User: The target is a threonine synthase N-terminal domain-containing protein from Pseudomonadota, possibly just one domain of it: MKFVSTRGRAPSLSFADTILTGLASDGGLYVPESLPQFSRDDIAAMVGMDYEQLAFTIIRPFVGGT

The starting design is an 85-residue minibinder: SSSRRLSLPIFVFALESGGSPLHIAAVIAYYDDDDDGRAGVGVVLYSPDSSEEDLRAALRSVLSRAGDDDDIDDAVDEAVRAILR

Co-folded model of the target and the binder:
Amino acid sequence: MKFVSTRGRAPSLSFADTILTGLASDGGLYVPESLPQFSRDDIAAMVGMDYEQLAFTIIRPFVGGT
Amino acid sequence: SSSRRLSLPIFVFALESGGSPLHIAAVIAYYDDDDDGRAGVGVVLYSPDSSEEDLRAALRSVLSRAGDDDDIDDAVDEAVRAILR
């Protein structure tokens, strides 16, 4: 998943590079290019998760394997 | 009428790496009508030094991807208040 700056003047980055960089070089914030979809069952399963499980479940689609 | 509204649970995850804190606000955006129960999940990466204006711009970008809704400004306002409270 690639991330883009809200101000549109910084290069797109992977999730990992976005974490290392923090804010975009143009002063904007990084947001993902797409919006992962979760099913109703996926959302229901989140209700019982602890903090670490929830963070992993939400962030996993954005990490983008390679 | 108001048959559909964004319902926006906000979860904030703190990451501390490289000496500076980075926060991830996870926003669940969904429509309760006519959808097969799917929800879009977006994230905004920000720091404690980020301005409210930049945070609003990021949240608007994420929430607009869930679909155009005439309540998007209200949803952004609610999300900002939840994150900055």

How does it sit on the target?

Expert: All structures and binding changes described here are computed predictions, not observations. The binder's first two strands lay F11, F13, L15, L22 and A26 against a hydrophobic target surface that includes I19, Y51, L54 and I58. Its third strand and the preceding loop form backbone hydrogen bonds with target Y30, P36, F38 and R40. Its first helix covers target L29 and V31, with binder D54 forming a salt bridge to target R7.

User: What happens with F to L at position 13 and V to A at position 41?

Expert: The candidate ranks about the same, so the starting design remains the incumbent, the best so far. Binder L13 still meets target Y51 and A55 but trades I58 for I59, while A41 keeps its backbone bond to target P36 and its packing on F38. Binder F11 gains target Y51 and A55, possibly offsetting the smaller side chains.

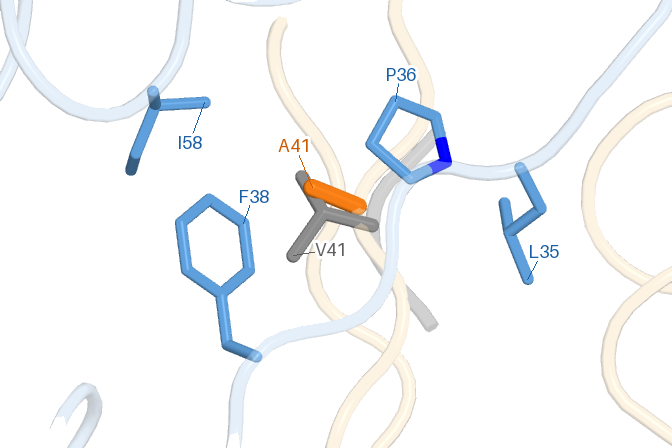
V to A at position 41, with the old side chain gray, the new one orange, and target L35, P36, F38 and I58 blue. Each close-up shows one of several predicted models, with close polar atoms joined by dashes; a bond that most other predictions lack is treated as absent in the text.

User: What about L to I at position 45, V to H at 62 and A to F at 66?

Expert: Predicted affinity is far lower. In the incumbent, binder L45 rests on target F3 and T18, V62 rests on target V31, and A66 grazes target L35. The candidate cannot be placed reliably. Altered branching, polarity or bulk could each spoil the fit.

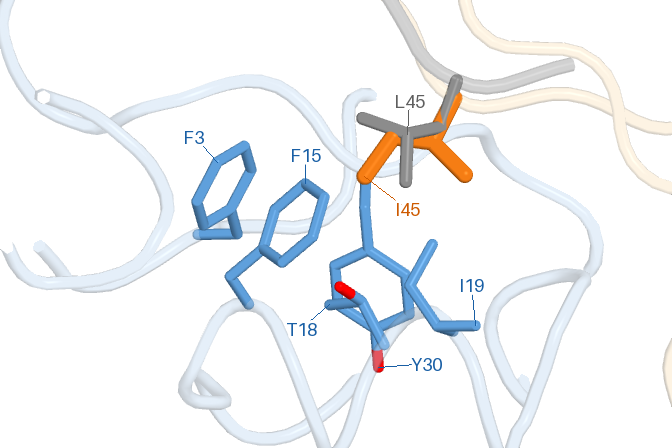
L to I at position 45, with target F3, F15, T18, I19 and Y30.

User: And F to Y at position 11 with S to R at 20?

Expert: This candidate ranks higher and becomes the incumbent. On the first strand, Y11 keeps the aromatic contact with target L54 and adds I58. Binder R20 finds no steady partner, while binder S17 gains a hydrogen bond to the backbone of target L20. The wider packing may help, though neither mutation is tested alone.

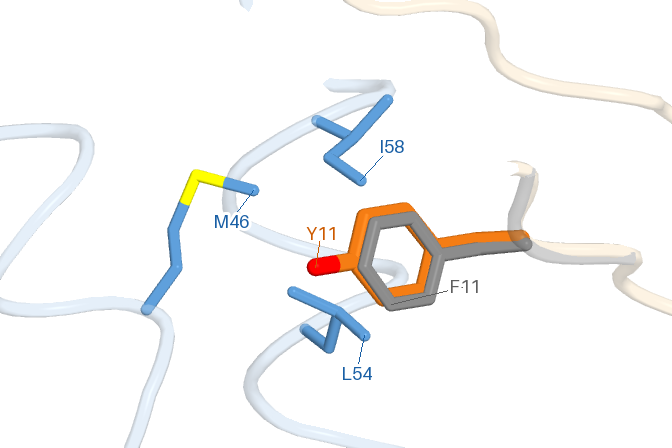
F to Y at position 11, with target M46, L54 and I58.

User: How do F to Y at position 13 and I to L at 24 fare?

Expert: They are strongly disfavored by the calculation. Binder Y13 holds target Y51 and A55 but loses L54 and I58, while L24, on the second strand, keeps target F15 and adds I59. The added hydroxyl may suit this hydrophobic patch poorly, but the reshaped residue 24 could also be responsible.

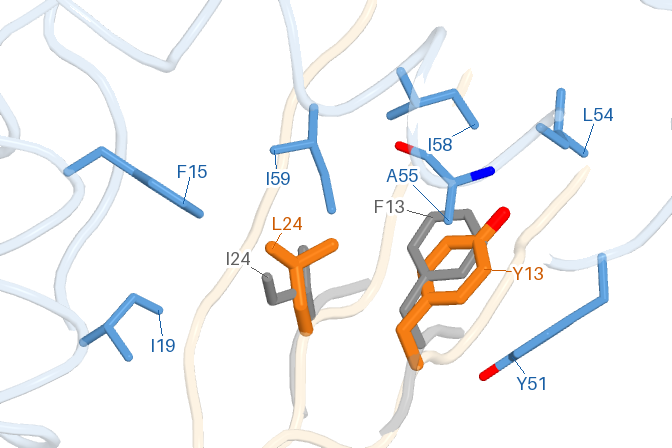
F to Y at position 13 and I to L at 24, with target F15, Y51, L54, A55, I58 and I59.

User: What of L to S at position 22 and A to E at 39?

Expert: The pair is predicted to weaken binding greatly. Binder L22 normally covers target I19 and G22, and loop residue A39 pairs its backbone with target F38. No dependable pose emerges, so lost hydrophobic cover and an awkwardly placed charge are only possible causes.

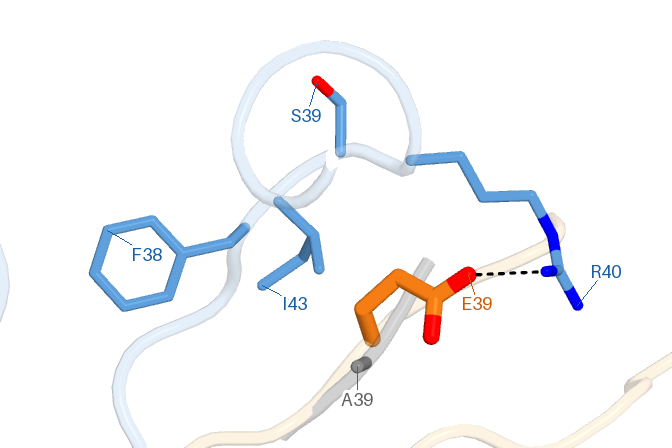
A to E at position 39, with target F38, S39, R40 and I43.

User: And S to P at position 2 with A to I at 29?

Expert: The candidate outperforms the incumbent in silico, and both mutations carry forward. Binder position 2 has no lasting contact either way. On the second strand, I29 reaches target L35, which alanine does not, so the longer hydrophobic side chain plausibly helps. Binder D35 also gains a backbone hydrogen bond to target R40.

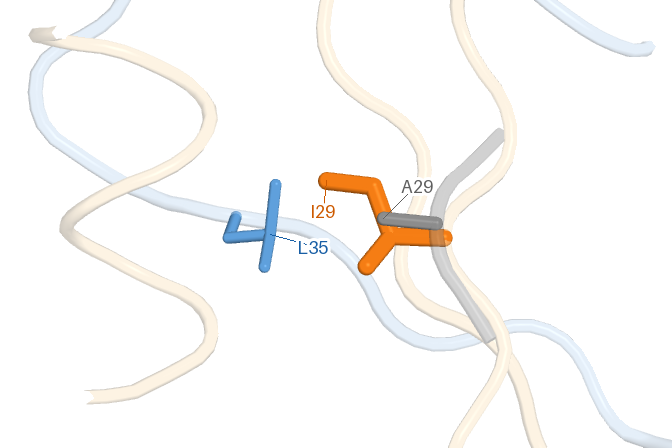
A to I at position 29, with target L35.

User: What do A to V at position 58 and A to I at 66 do?

Expert: They rank far lower. In the incumbent's first helix, A58 sits against target L29 and A66 brushes target L35. Branched side chains may crowd this face, and they favor helices less than alanine does, but the candidate's placement is too uncertain to confirm a cause.

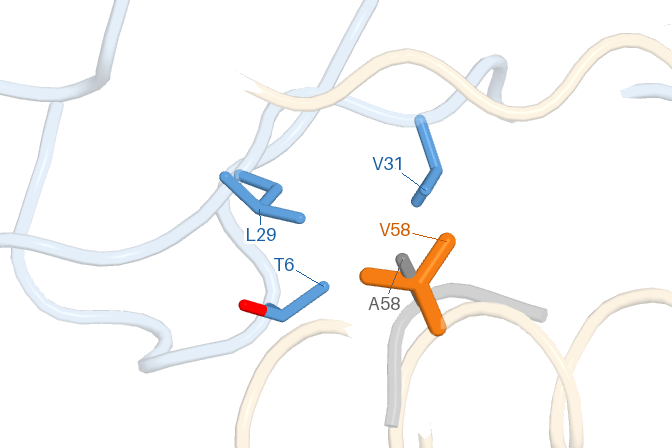
A to V at position 58, laid onto the earlier design's pose, with target T6, L29 and V31.

User: How about V to I at position 12 and A to G at 58?

Expert: Predicted affinity is higher, making this the incumbent. Binder I12, like valine, only skims target Y51. Binder G58 gives up packing on target L29, while binder V44 now meets target L29 and V31. Removing a methyl group may let the third strand settle closer, although the paired mutations leave credit uncertain. Binder I29 loses target L35, so that contact appears dispensable.

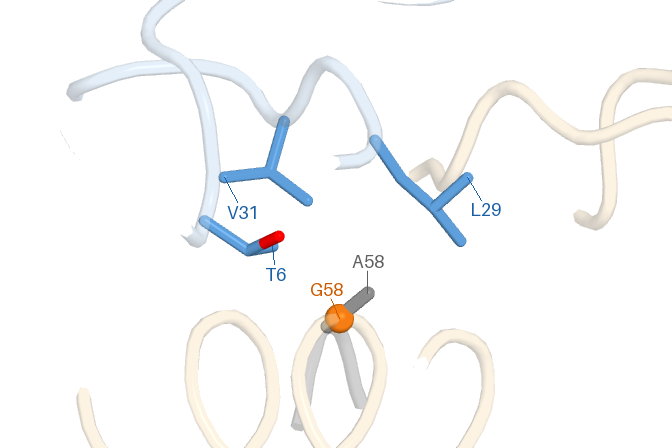
A to G at position 58, with target T6, L29 and V31.

User: And S to L at position 47 with A to T at 57?

Expert: This candidate underperforms in silico. Binder loop residue 47 still lies against target L23, and helix residue 57 against target T6. The unchanged contacts do not explain the drop.

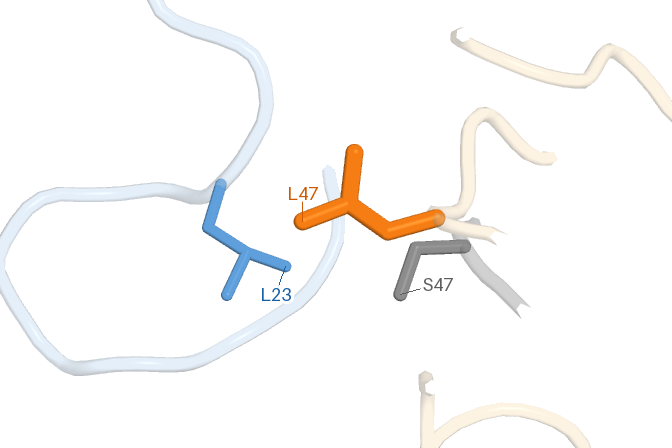
S to L at position 47, with target L23.

User: What follows from S to A at position 17 and G to D at 37?

Expert: They are predicted to weaken binding. Without its hydroxyl, binder residue 17 loses hydrogen bonds to the backbone of target I19 and L20. In the binder's loop, D37 gains a salt bridge to target R40, but D35 loses its backbone bond to that residue. The new charge pair apparently fails to repay the losses.

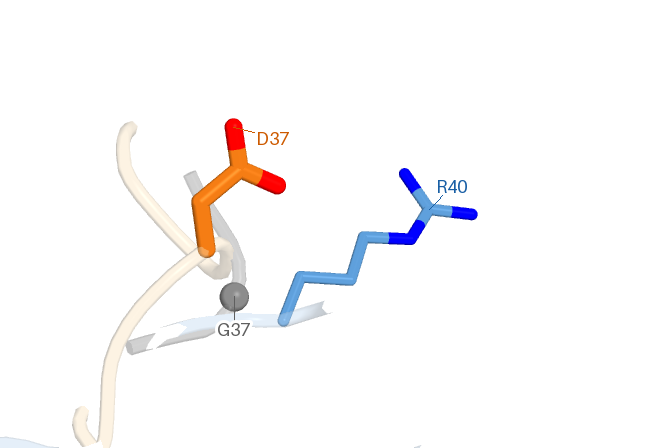
G to D at position 37, with target R40.

User: What about S to D at position 17 and R to Q at 38?

Expert: The candidate ranks lower. Binder D17 has no stable target contact, and loop residue 38 remains marginal. A charged aspartate cannot donate hydrogen bonds as serine does, so both replacements at 17 suggest that the hydroxyl matters, though neither isolates it.

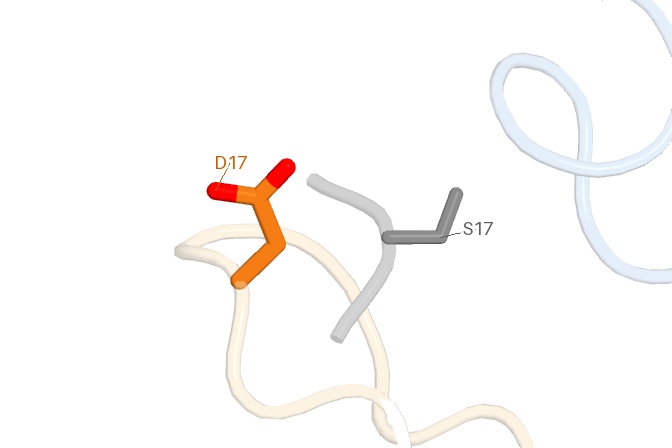
S to D at position 17, with the old binder laid onto the new pose and no target residue close enough to draw.

User: And G to W at position 42, V to M at 44 and D to E at 54?

Expert: Predicted affinity is much lower. On the third strand, W42 gains target V31, P32 and L35, while M44 keeps its partners. Binder E54 preserves the salt bridge to target R7. However, binder A57 loses target T6, and R65 loses packing on target E33 and S34. The added bulk may displace the binder's helix.

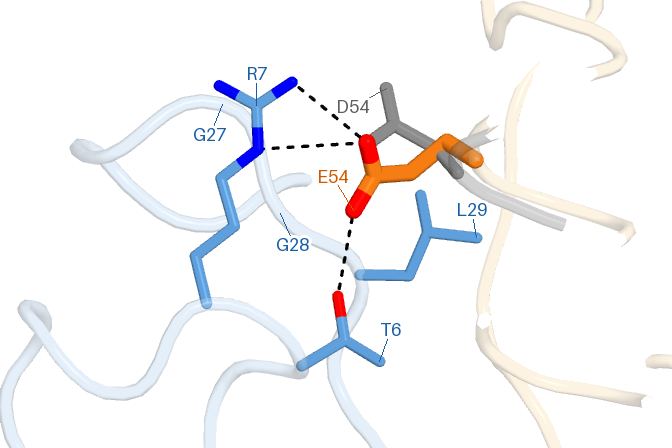
D to E at position 54, with target T6, R7 and L29.

User: How do P to T at position 9, V to M at 43 and S to V at 61 compare?

Expert: They are favored by the calculation and enter the incumbent. On the third strand, M43 retains target F3, P32 and F62 and extends to I59. In the helix, V61 packs against target V31, which serine only grazes. Binder T9, like proline, has no steady target partner. Better filling of hydrophobic space is a plausible explanation, with no single mutation proven responsible.

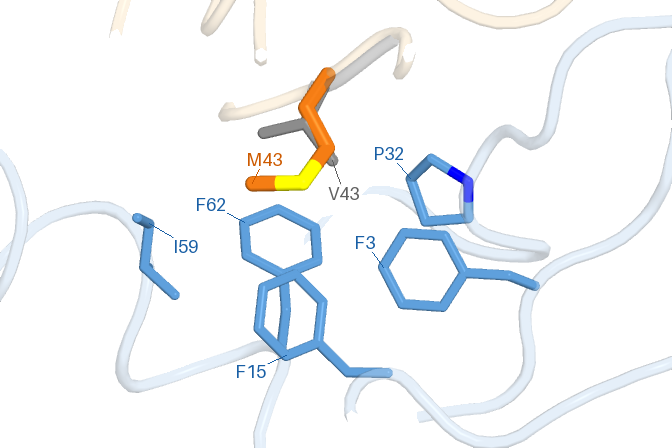
V to M at position 43, with target F3, F15, P32, I59 and F62.

User: What of G to V at position 42 and L to M at 45?

Expert: The pair underperforms in silico. Binder V42 stays at the fringe of the interface, and M45 adds target F15 and I19 to leucine's contacts. Meanwhile, binder V61 loses target V31 and R65 loses target S34, so the strand's extra reach may come at the helix's expense.

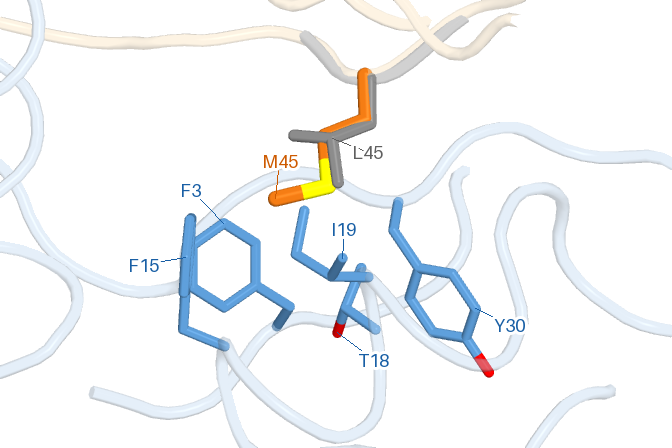
L to M at position 45, with target F3, F15, T18, I19 and Y30.

User: And R to H at position 38, A to L at 39 and L to Q at 55?

Expert: This candidate ranks far lower. Binder R38 and L55 touch the target only lightly, whereas A39 bonds to target F38 and nestles against I43. With no trustworthy pose for the candidate, the cause is unclear. Both larger replacements at 39 accompany steep drops, hinting at limited room.

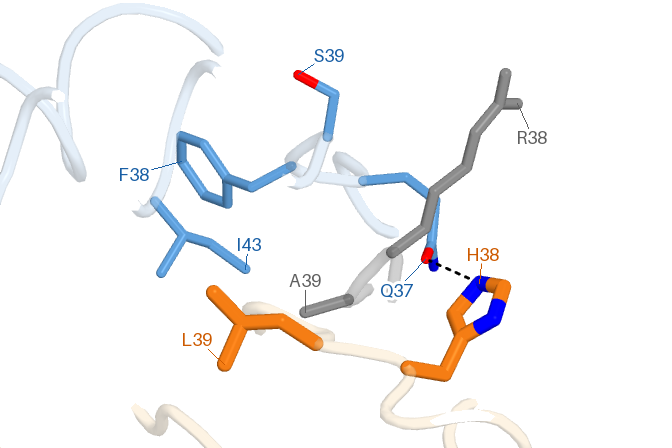
A to L at position 39 and R to H at 38, with target Q37, F38, S39 and I43.

User: What happens with Y to G at position 11, F to N at 13 and G to A at 37?

Expert: They are predicted to weaken binding sharply. Binder G11 loses target L54 and I58, and N13 retains only a glancing contact with target Y51. Binder A37 gains a backbone bond to target R40, but stripping both aromatic rings from the target's helix probably outweighs it.

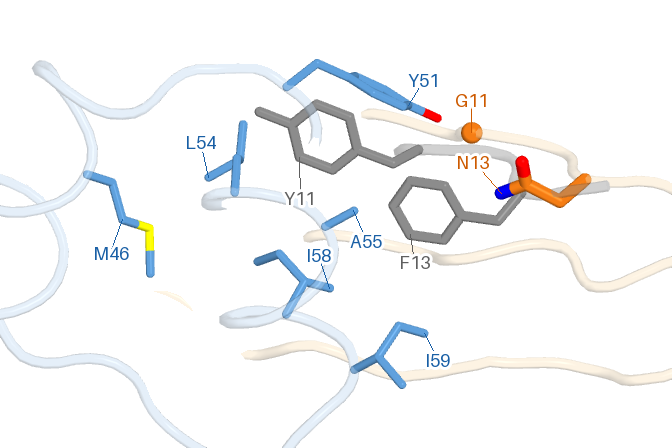
F to N at position 13 and Y to G at 11, with target Y51, L54, A55 and I58.

User: And S to A at position 17, L to R at 45 and A to D at 66?

Expert: The candidate is heavily disfavored by the calculation. Binder A17 rests on target I19 but forfeits serine's hydrogen bonds. Binder R45 hydrogen-bonds to target T18 while losing the packing on F3 and the backbone bond to Y30, and binder D66 still only brushes target L35. A charge in leucine's hydrophobic site is probably costly, alongside the loss at 17.

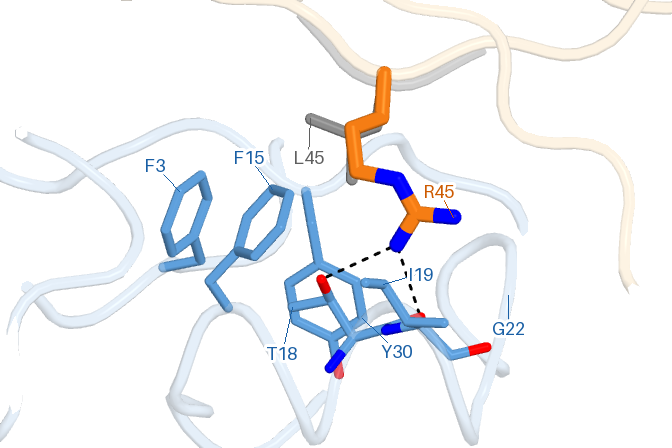
L to R at position 45, with target F3, F15, T18, I19 and Y30.

User: Which design comes out on top?

Expert: The incumbent formed by the mutations at 9, 43 and 61, which ranks far higher than the start and has a confidently predicted interface. Its accumulated new residues are P2, T9, Y11, I12, R20, I29, M43, G58 and V61.

Its sequence is: SPSRRLSLTIYIFALESGGRPLHIAAVIIYYDDDDDGRAGVGMVLYSPDSSEEDLRAGLRVVLSRAGDDDDIDDAVDEAVRAILR

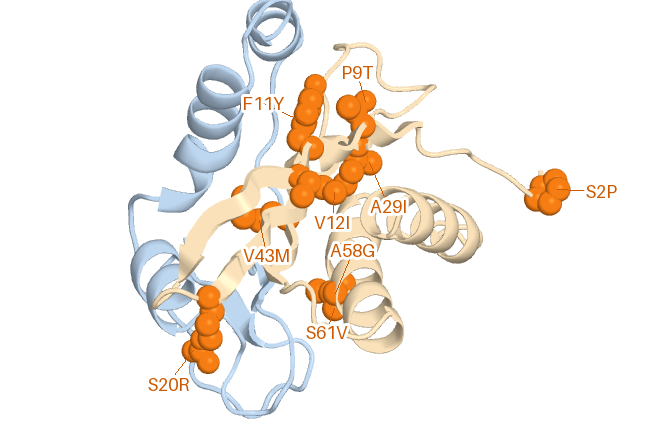
The whole final complex, with the target pale blue, the binder pale orange, and side chains that differ from the start as orange spheres.

User: What does this target want from a binder?

Expert: The predictions favor fitted hydrophobic packing around backbone hydrogen bonds, though grouped mutations make each position's preference an inference. Binder residues 39, 41 and 45 pair with the backbone of target F38, P36 and Y30. The target helix from Y51 to I58 suits an aromatic ring at binder position 11 and phenylalanine at 13, where leucine also seems tolerated. The patch around target F3 suits methionine at binder position 43 and leucine at 45, while binder L22 covers target I19.

Over target L29 and V31, the favored binder has valines at 44, 61 and 62 and a tiny residue at 58. It also keeps the S17 hydroxyl for the target's backbone and an acid at 54 for target R7.

The calculations disfavor candidates that remove both first-strand rings, put charge at 45, replace S17, or enlarge 39, 42, 58 or 66. Extra contacts appear worthwhile when the binder's strands and helix can still sit against the target together.